# Side-chain replacements in a minibinder against a DUF72 protein

The target was a DUF72 domain-containing protein, possibly a single domain of it. Its binding site combined loops, helices and strands, with exposed aromatic side chains and a cluster of basic residues.

Target sequence: MPNTTRYLVGTAGWSLPKEEQPHFPPPEAGTHLTRYAAVLPAVEINSSFYRPHRPSSYARWAASVPASFRFAVKIPRTITHERKLADAADLLDAFLPGPAALGETLGCLLVQLPPSLALDPRVATRFLADLRARHDGPVAIEPRHATWFTPAAESMLRDARIARVAADPPRAAGDGEPGGFDGFAYYRLHGAPRIYYSNYDDAYLDALAARLRAHAGDAWCIFDNTALGAAWTNARTLLHRLRT

Starting minibinder, 69 residues: DDDDEYDMSPIPMPLEDVDEDEDDEDDPSNVFEEFEDQFDDDDGDFEIDVYPGEDEDGREVYIVELYER

Predicted complex (target, then binder):
């Protein structure tokens, strides 16, 4: 049987919808996170985008999951959307101790950028240097402006060991496929045509599984079509495809 | 130690799928009813807060926060 531990398939957030709960351990097994982690190997924490969490909260989450489980943690909007990556060292110092408390379960940091943020090479290079001075683990970036999908942008990201997210729906030419550093892949699937709502059908998930299998390193796949619960069904189905 | 029973995930819920159809056939409140049915647990698994906000693209959405009890 192929080794499937490199497929980090999950959802944005771990709260289980009512209709999905029969596919997870029952409530006496623990919190939603504990029950989630018995079935899915990874989750993306998005609440960190909106508000800080204490290191003790991250430590509690790490203690609630198997040793093989991985969290992705989204960088706060104060860094990406307010400062637009400029002069972020103080905010990185304030933020990073939280995710560090995940210890070995910290699998990736996600730097998601607003659509208006064009690549300024000087600002971006300084931000990545500040980040890499503080964090040596996996980092994925999700830009939404076309200037981040140029050969110069790809070289900058590879040099800093930053993977570029493959997003669906794509926001620019070249999106939808992984880029940047190729040591791992990170897919974010938001639902299309109704962003946050639309289900991914079996044909789509079969093609996605084939793409993930073609990547040599770890492959993250996070379903963000959470509004009506499709993300959990999609994640379980994809993971099943990858394990068979 | 702060009690961490209030872990949450924000769920953006855009209302843009309400067409500019003048007939208003797609009532946006139906989306909230479907969401509440999905997570409205008689056992009280969640406290739910809903407020206007912006998603990661700056689009105006409702942010639905699910706080586990």
């Amino acid at each position: 049987m192929p080794n499937t531990t490199r497929y980090l398939v999950g959802t944005a957030g771990w709260s289980l919808p009512k209709e999905e709960q029969p596919h997870f351990p029952p409530p006496e097994a623990g919190t939603h996170l504990t029950r989630y982690a018995a079935v899915l190997p990874a989750v993306e924490i998005n609440s960190s985008f909106y508000r800080p969490h204490r290191p003790s909260s991250y430590a509690r989450w790490a203690a609630s999951v198997p040793a093989s489980f991985r969290f992705a943690v989204k960088i706060p909007r104060t860094i990406t959307h307010e400062r637009k990556l400029a002069d972020a060292a103080d905010l990185l110092d304030a933020f990073l101790p939280g995710p560090a408390a995940l210890g070995e379960t910290l699998g990736c940091l996600l730097v998601q950028l607003p659509p208006s943020l064009a690549l300024d090479p000087r600002v971006a290079t300084r931000f990545l240097a500040d980040l890499r001075a503080r964090h040596d683990g996996p980092v994925a970036i999700e830009p939404r402006h076309a200037t981040w999908f140029t050969p110069a942008a790809e070289s900058m990201l590879r040099d800093a060991r930053i993977a570029r997210v493959a997003a669906d729906p794509p926001r620019a030419a070249g999106d939808g496929e992984p880029g940047g550093f190729d040591g791992f892949a990170y897919y974010r699937l938001h639902g299309a045509p109704r962003i946050y709502y639309s289900n991914y059908d079996d044909a789509y998930l079969d093609a996605l599984a084939a793409r993930l299998r073609a990547h040599a390193g770890d492959a993250w796949c996070i379903f963000d079509n959470t509004a009506l619960g499709a993300a959990w069904t999609n994640a379980r189905t994809l993971l099943h495809r990858l394990r068979t | 130690d702060d009690d961490d029973e209030y872990d949450m995930s924000p769920i953006p819920m855009p209302l843009e799928d309400v067409d500019e159809d003048e007939d208003d056939e797609d009532d946006p409140s139906n989306v909230f009813e479907e969401f509440e049915d999905q997570f409205d647990d008689d056992d009280g698994d969640f406290e739910i807060d809903v407020y206007p906000g912006e998603d990661e693209d700056g689009r105006e959405v409702y942010i639905v926060e699910l706080y586990e009890r």

All structures and outcomes here came from computation, and no affinity was measured. Each candidate was built on and compared with the current lead, initially the starting design.

## 1. D55E

Binder Asp55, in the second strand, hydrogen-bonded to and rested against target Tyr196. Lengthening it was predicted to diminish binding sharply, and no reliable pose emerged. Since the charge was unchanged, the position probably depended on aspartate's short reach.

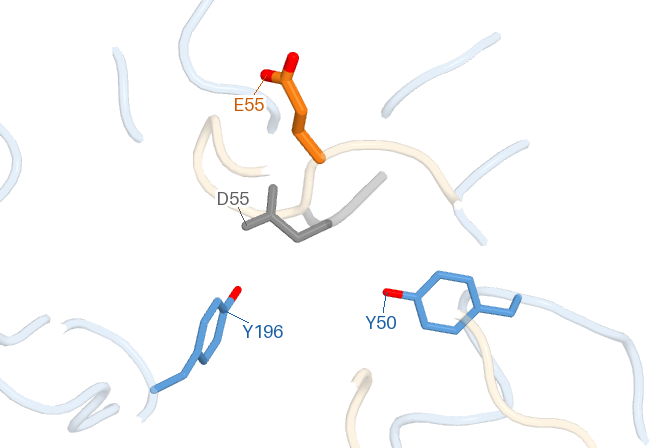
D55E near target Tyr50 and Tyr196, with the old side chain gray, the new one orange and target residues blue. Only one of the repeated predictions is pictured each time, with dashes for its possible hydrogen bonds; a bond that most other predictions lack is treated as absent in the text.

## 2. F39H

Phe39, in the binder's helix, lay against target Pro17. Predicted binding fell steeply with histidine, and the binder could not be placed with confidence. A smaller, more polar ring may have covered the proline poorly.

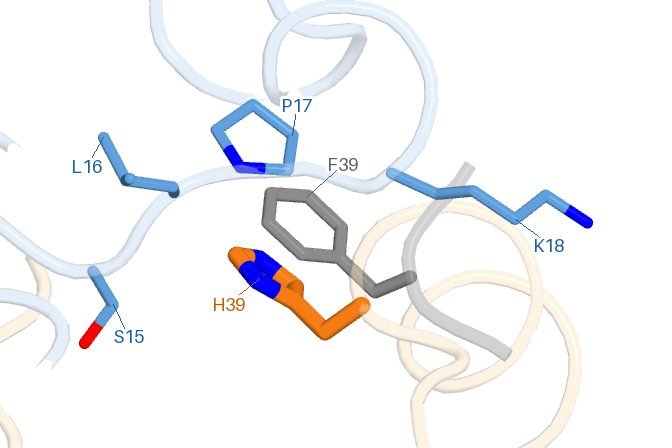
F39H beside target Ser15, Leu16, Pro17 and Lys18.

## 3. D17L

Binder loop residue Asp17 formed a salt bridge with target Arg194. This replacement was predicted to diminish binding greatly. Leucine touched target Arg194 and Tyr197, while binder Val31 lost contact with that tyrosine. Nonpolar packing apparently could not substitute for the charge pair.

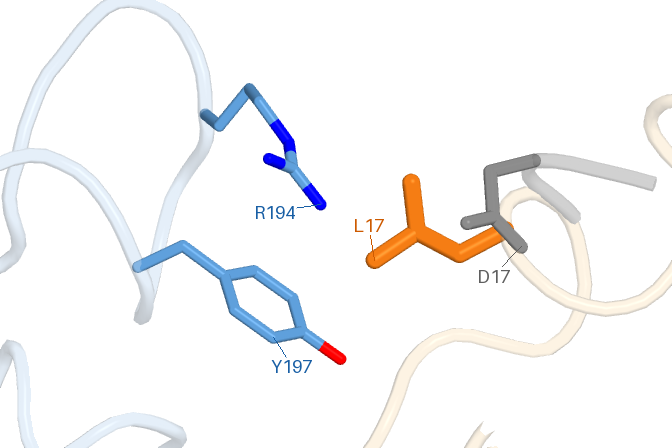
D17L near target Arg194 and Tyr197, with the old binder laid onto the new pose.

## 4. I11L

Ile11, in the binder's first strand, packed against target Thr226 and Ala227. Its isomer brought a large drop in predicted binding and left the pose uncertain. Isoleucine's β-branched shape, which suits strands, may have mattered more than hydrophobicity alone.

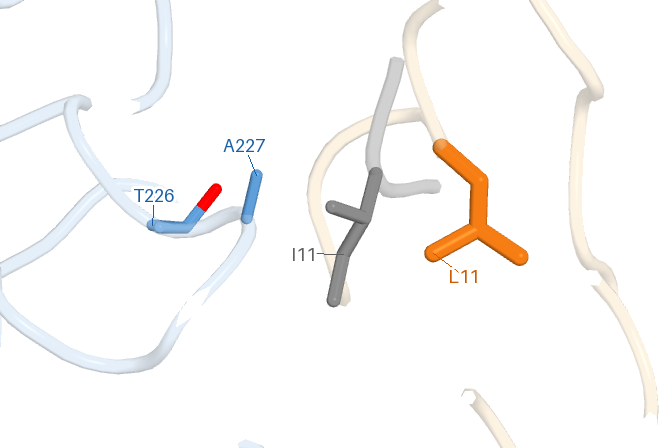
I11L beside target Thr226 and Ala227.

## 5. Q38Y/D41W/D55W

Binder Gln38 touched target Pro17 and Leu228 and hydrogen-bonded to the backbones of Lys18 and Gly229. Binder Asp41 grazed target Lys18, and Asp55 engaged target Tyr196. Together, the aromatic replacements were predicted to diminish binding severely, with no dependable pose. Crowding was plausible, but no single replacement could be blamed.

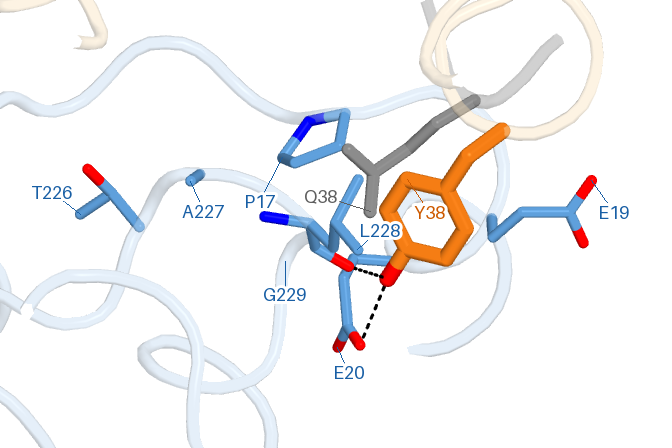
Q38Y amid target Pro17, Glu19, Leu228 and Gly229.

## 6. E68R

Glu68, in the binder's third strand, contacted target Thr31 and His32 and hydrogen-bonded to the histidine's backbone. Reversing the charge greatly diminished predicted binding, and the model settled on no convincing arrangement. A long, positive side chain may have fitted poorly here.

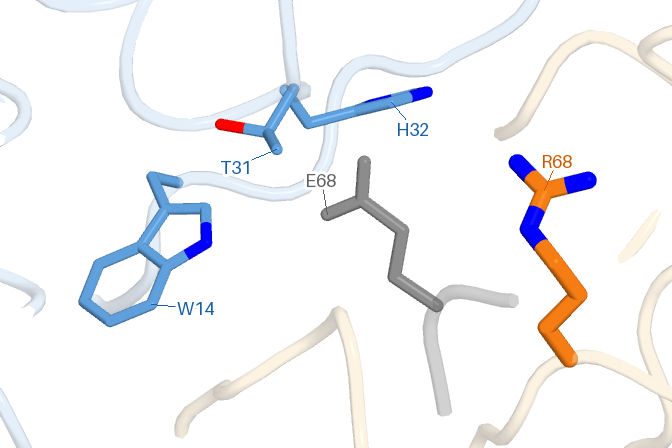
E68R near target Trp14, Thr31 and His32, with the variant laid onto the earlier design's pose.

## 7. F39Y

This replacement added a hydroxyl to binder Phe39, the partner of target Pro17. Predicted binding was essentially unchanged. Tyrosine touched target Ser15, Leu16 and Pro17, although binder Ile11 lost target Thr226. Alongside the histidine result, this suggested a preference for a six-membered aromatic ring. The starting design remained the current lead.

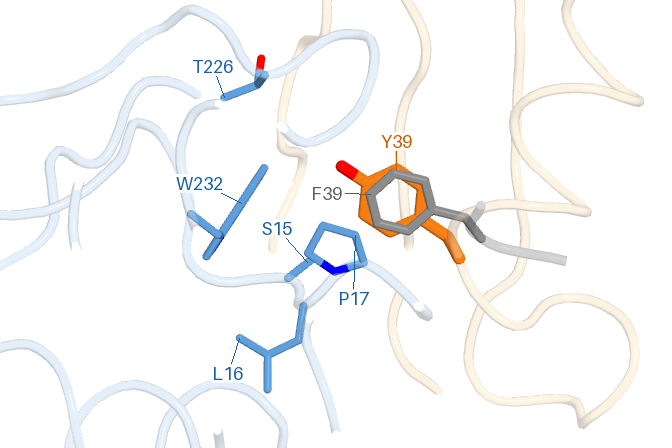
F39Y with target Ser15, Leu16, Pro17 and Trp232.

## 8. D45N/E56D/E68D

Binder Asp45 and Glu68 both hydrogen-bonded to target His32, while binder loop residue Glu56 paired with target Lys74, Arg144 and Arg188 and hydrogen-bonded to His190. The combination was predicted to diminish binding substantially. Binder Asp56 kept the salt bridges but lost the His190 bond, and Asn45 and Asp68 made no lasting target contact. Even conservative replacements seemed to disturb the polar fit, though their effects were inseparable.

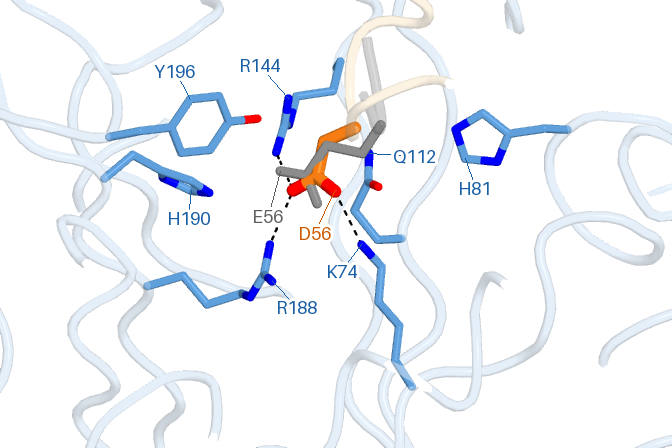
E56D among target Lys74, Arg144, Arg188 and His190.

## 9. P10I

Pro10, in the binder's first strand, sat against target Asn46, Ser47 and Tyr50. Isoleucine was predicted to boost binding. It retained the packing on Ser47 and Tyr50 and added a hydrogen bond from its backbone to target Asn46. Proline lacks an amide hydrogen, so restoring one with a strand-favoring residue probably helped. This candidate became the current lead.

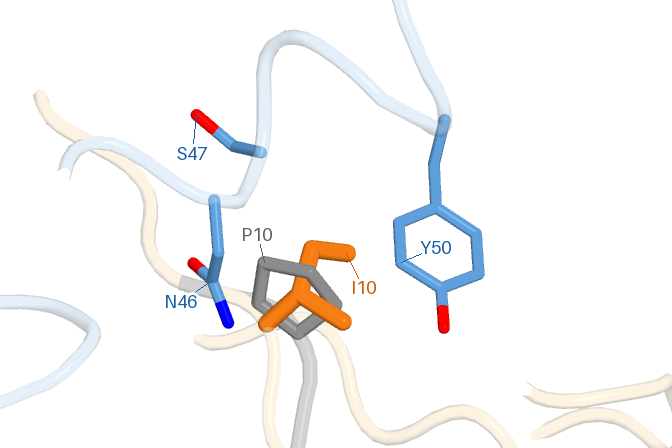
P10I against target Asn46, Ser47 and Tyr50.

## 10. D3L/M8Y/E34M

Binder Asp3 had no persistent partner, Met8 touched target Ser47 and His53, and binder Glu34 leaned on target Leu228. Predicted binding declined with these replacements. Binder Tyr8 also reached target Arg51 and binder Met34 kept Leu228, but binder Pro14 lost its backbone hydrogen bond to target Tyr197. The added packing may not have compensated for such shifts.

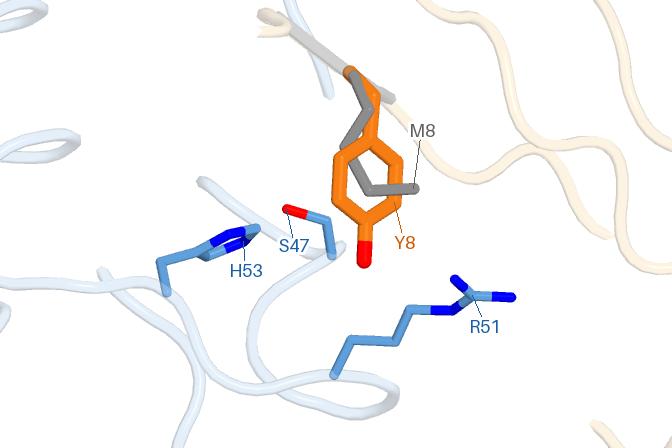
M8Y beside target Ser47, Arg51 and His53.

## 11. D4Q/D45T/E68Y

Binder Asp4 only brushed the target, Asp45 hydrogen-bonded to target Gln21 and His32, and binder Glu68 bonded to the His32 backbone. This candidate was predicted to diminish binding. Binder Gln4 and Thr45 found no steady partners, and Tyr68 packed against target Ser15 and His32 without the hydrogen bond. Binder Asp7 also lost its links to target Arg60 and Trp61, so the cost was possibly spread across several polar contacts.

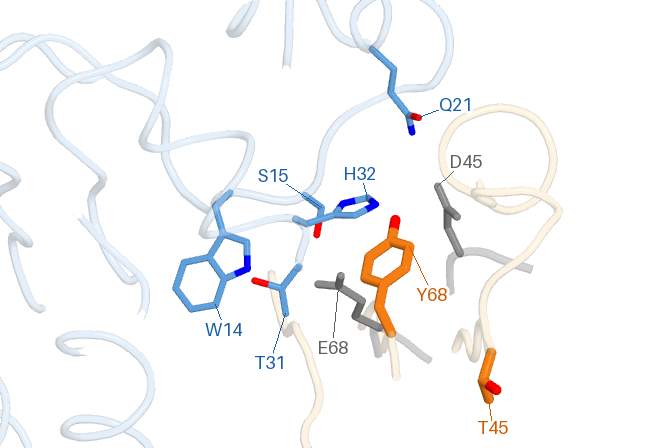
E68Y and D45T near target Ser15, Gln21, Thr31 and His32.

## 12. S9N/Q38K/G58E

Binder Ser9 hydrogen-bonded to target Ser15, binder Gln38 engaged target Pro17, Lys18 and Glu19, and binder Gly58 had no stable contact. The set was predicted to boost binding.

Binder Asn9 kept the Ser15 bond and added packing on target Gly13 and Trp14. Binder Lys38 preserved the backbone bond to target Lys18 and formed a salt bridge with Glu19. Binder Glu58 lay against target Pro114 and Pro115 and hydrogen-bonded to Ser116. Any of these could have contributed, and all were carried forward in the current lead.

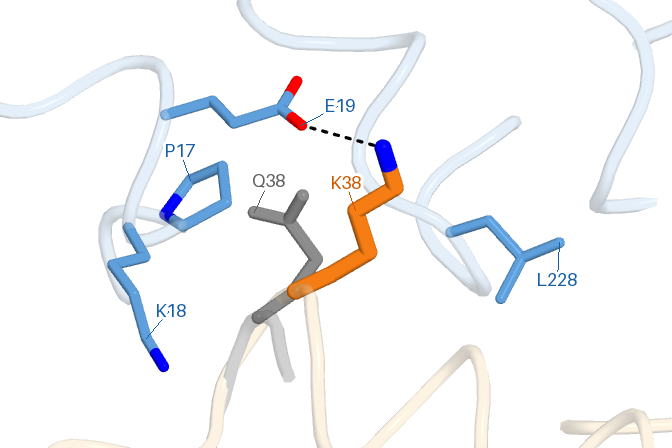
Q38K with target Pro17, Lys18, Glu19 and Leu228.

## 13. F46S/D57A/E68Q

Binder Phe46 covered target Ser15 and His32, binder Asp57 paired with target Arg144 and Arg171, and binder Glu68 bonded to the His32 backbone. A large loss of binding was predicted, and no trustworthy pose remained. Removing an aromatic ring and two negative charges probably weakened separate patches at once.

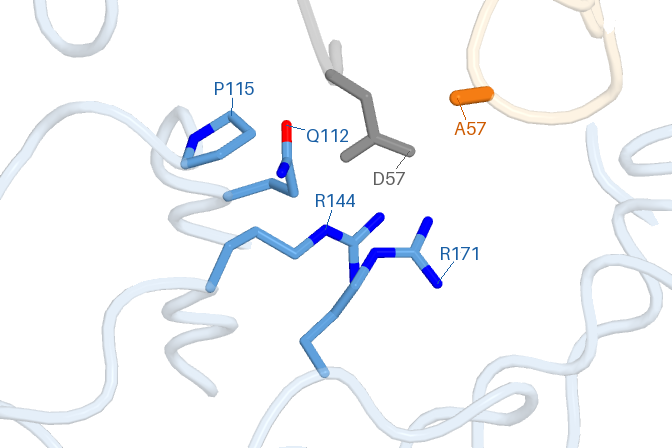
D57A near target Arg144 and Arg171, with the variant laid onto the earlier design's pose.

## 14. D45F/E56A/E65D

Binder Asp45 bonded to target His32, binder Glu56 occupied the basic cluster, and binder Glu65 paired with target Arg51. These replacements diminished predicted binding. Binder Phe45 packed on target Pro27 and His32, and binder Asp65 retained its salt bridge. Binder Ala56 kept a backbone bond to target His81 but gave up the salt bridges, a plausible though unisolated cause.

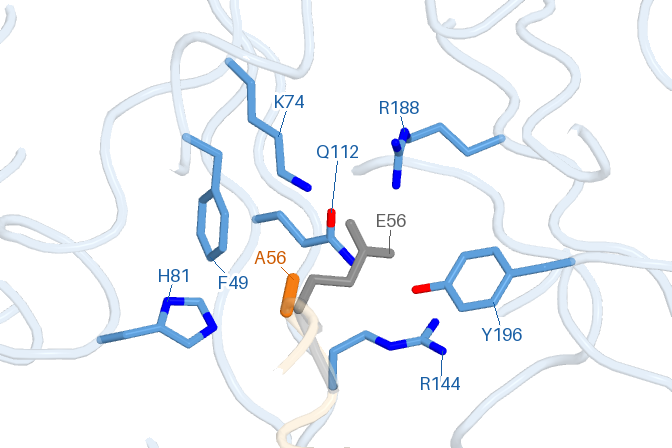
E56A among target Lys74, His81, Arg144 and Arg188.

## 15. D19Y

Binder loop residue Asp19 had no regular contact with the target. Tyrosine was predicted to leave binding about the same. It found no partner either, consistent with a position outside the interface, and was not retained.

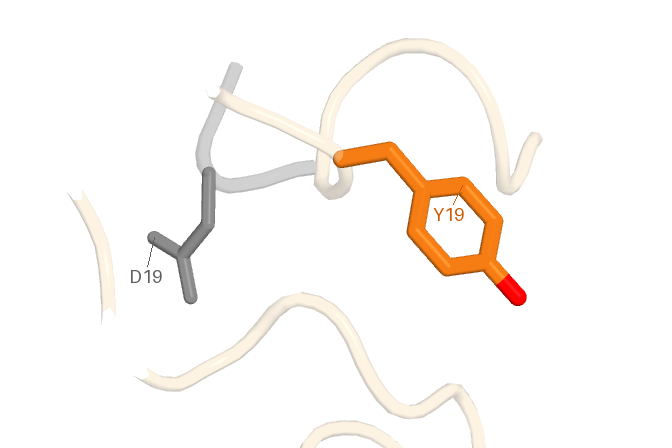
D19Y with the old binder laid onto the new pose and no target residue close enough to draw.

## 16. E68N

Binder Glu68 rested on target His32 and bonded to its backbone. With asparagine, predicted binding held level. Binder Asn68 hydrogen-bonded to target Ser15, and binder Arg69 made a backbone bond with His32, while binder Asp45 lost its bond to that histidine. These exchanges may have balanced out, suggesting that negative charge was dispensable here. The current lead kept glutamate.

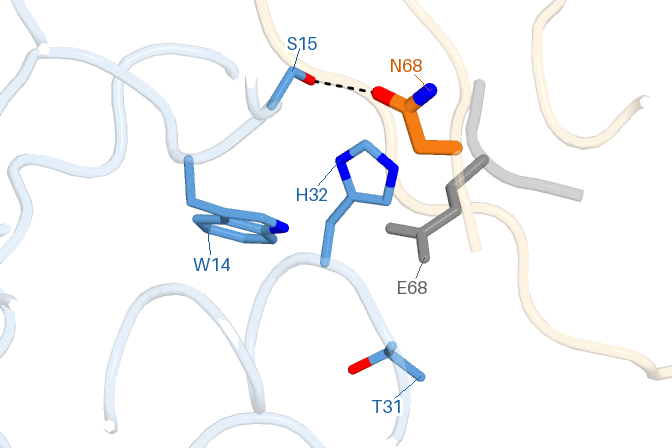
E68N near target Trp14, Ser15, Thr31 and His32.

## 17. E5D/N9D/M13Q

Binder Glu5 skimmed target Arg60, binder Asn9 contacted target Gly13, Trp14 and Ser15, and binder Met13 lightly touched target Tyr197 and Ala227. The replacements were predicted to diminish binding. Binder Asp9 gained bonds to the target backbone and Gln13 bonded to Tyr197, but binder Ile10 lost its bond to target Asn46 and binder Ile11 lost target Thr226. A shift in the strand may have outweighed the gains.

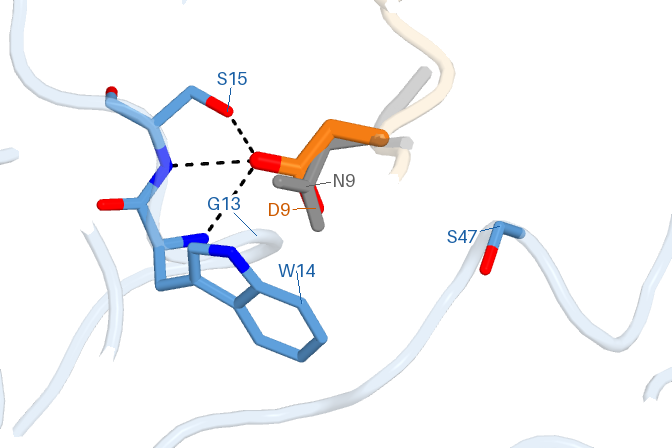
N9D beside target Gly13, Trp14, Ser15 and Ser47.

## What the predictions favored

Candidate 12 was the best overall. It carried S9N/P10I/Q38K/G58E, had a confidently modelled interface and was predicted to bind far better than the start.

Final sequence: DDDDEYDMNIIPMPLEDVDEDEDDEDDPSNVFEEFEDKFDDDDGDFEIDVYPGEDEDEREVYIVELYER

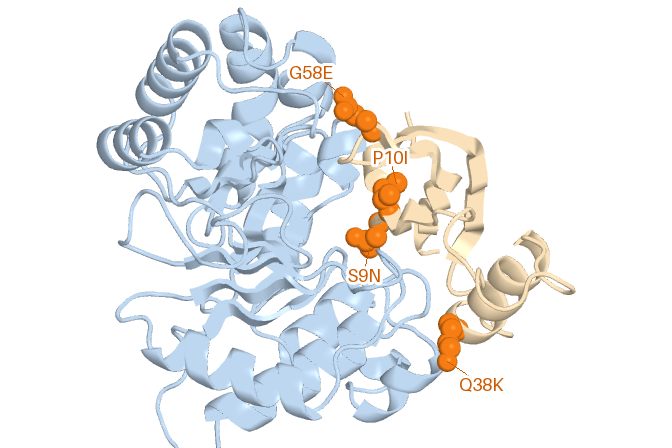
The final complex, with the target pale blue, the binder pale orange and side chains that differ from the start as orange spheres.

In the binder's first strand, the predictions favored isoleucine at 10, with its backbone free to bond to target Asn46, and isoleucine at 11 against target Thr226 and Ala227. Binder position 39 suited phenylalanine or tyrosine over target Pro17, and position 55 suited a short aspartate beside target Tyr196. Binder Asn9, Lys38 and Glu58 were favored as a group, engaging target Ser15, Glu19 and Ser116, respectively.

The models also supported keeping binder Glu56 and Asp57 at the basic cluster, and Asp45 and Phe46 beside target His32, although these were changed only in combinations. Binder position 68 accepted glutamate or asparagine. Asp17 of the binder was preferable to leucine, even though its salt bridge was absent from the final model.

The predictions argued against leucine at binder position 11, histidine at 39, glutamate at 55 and arginine at 68, and against trading several polar contacts for hydrophobic bulk.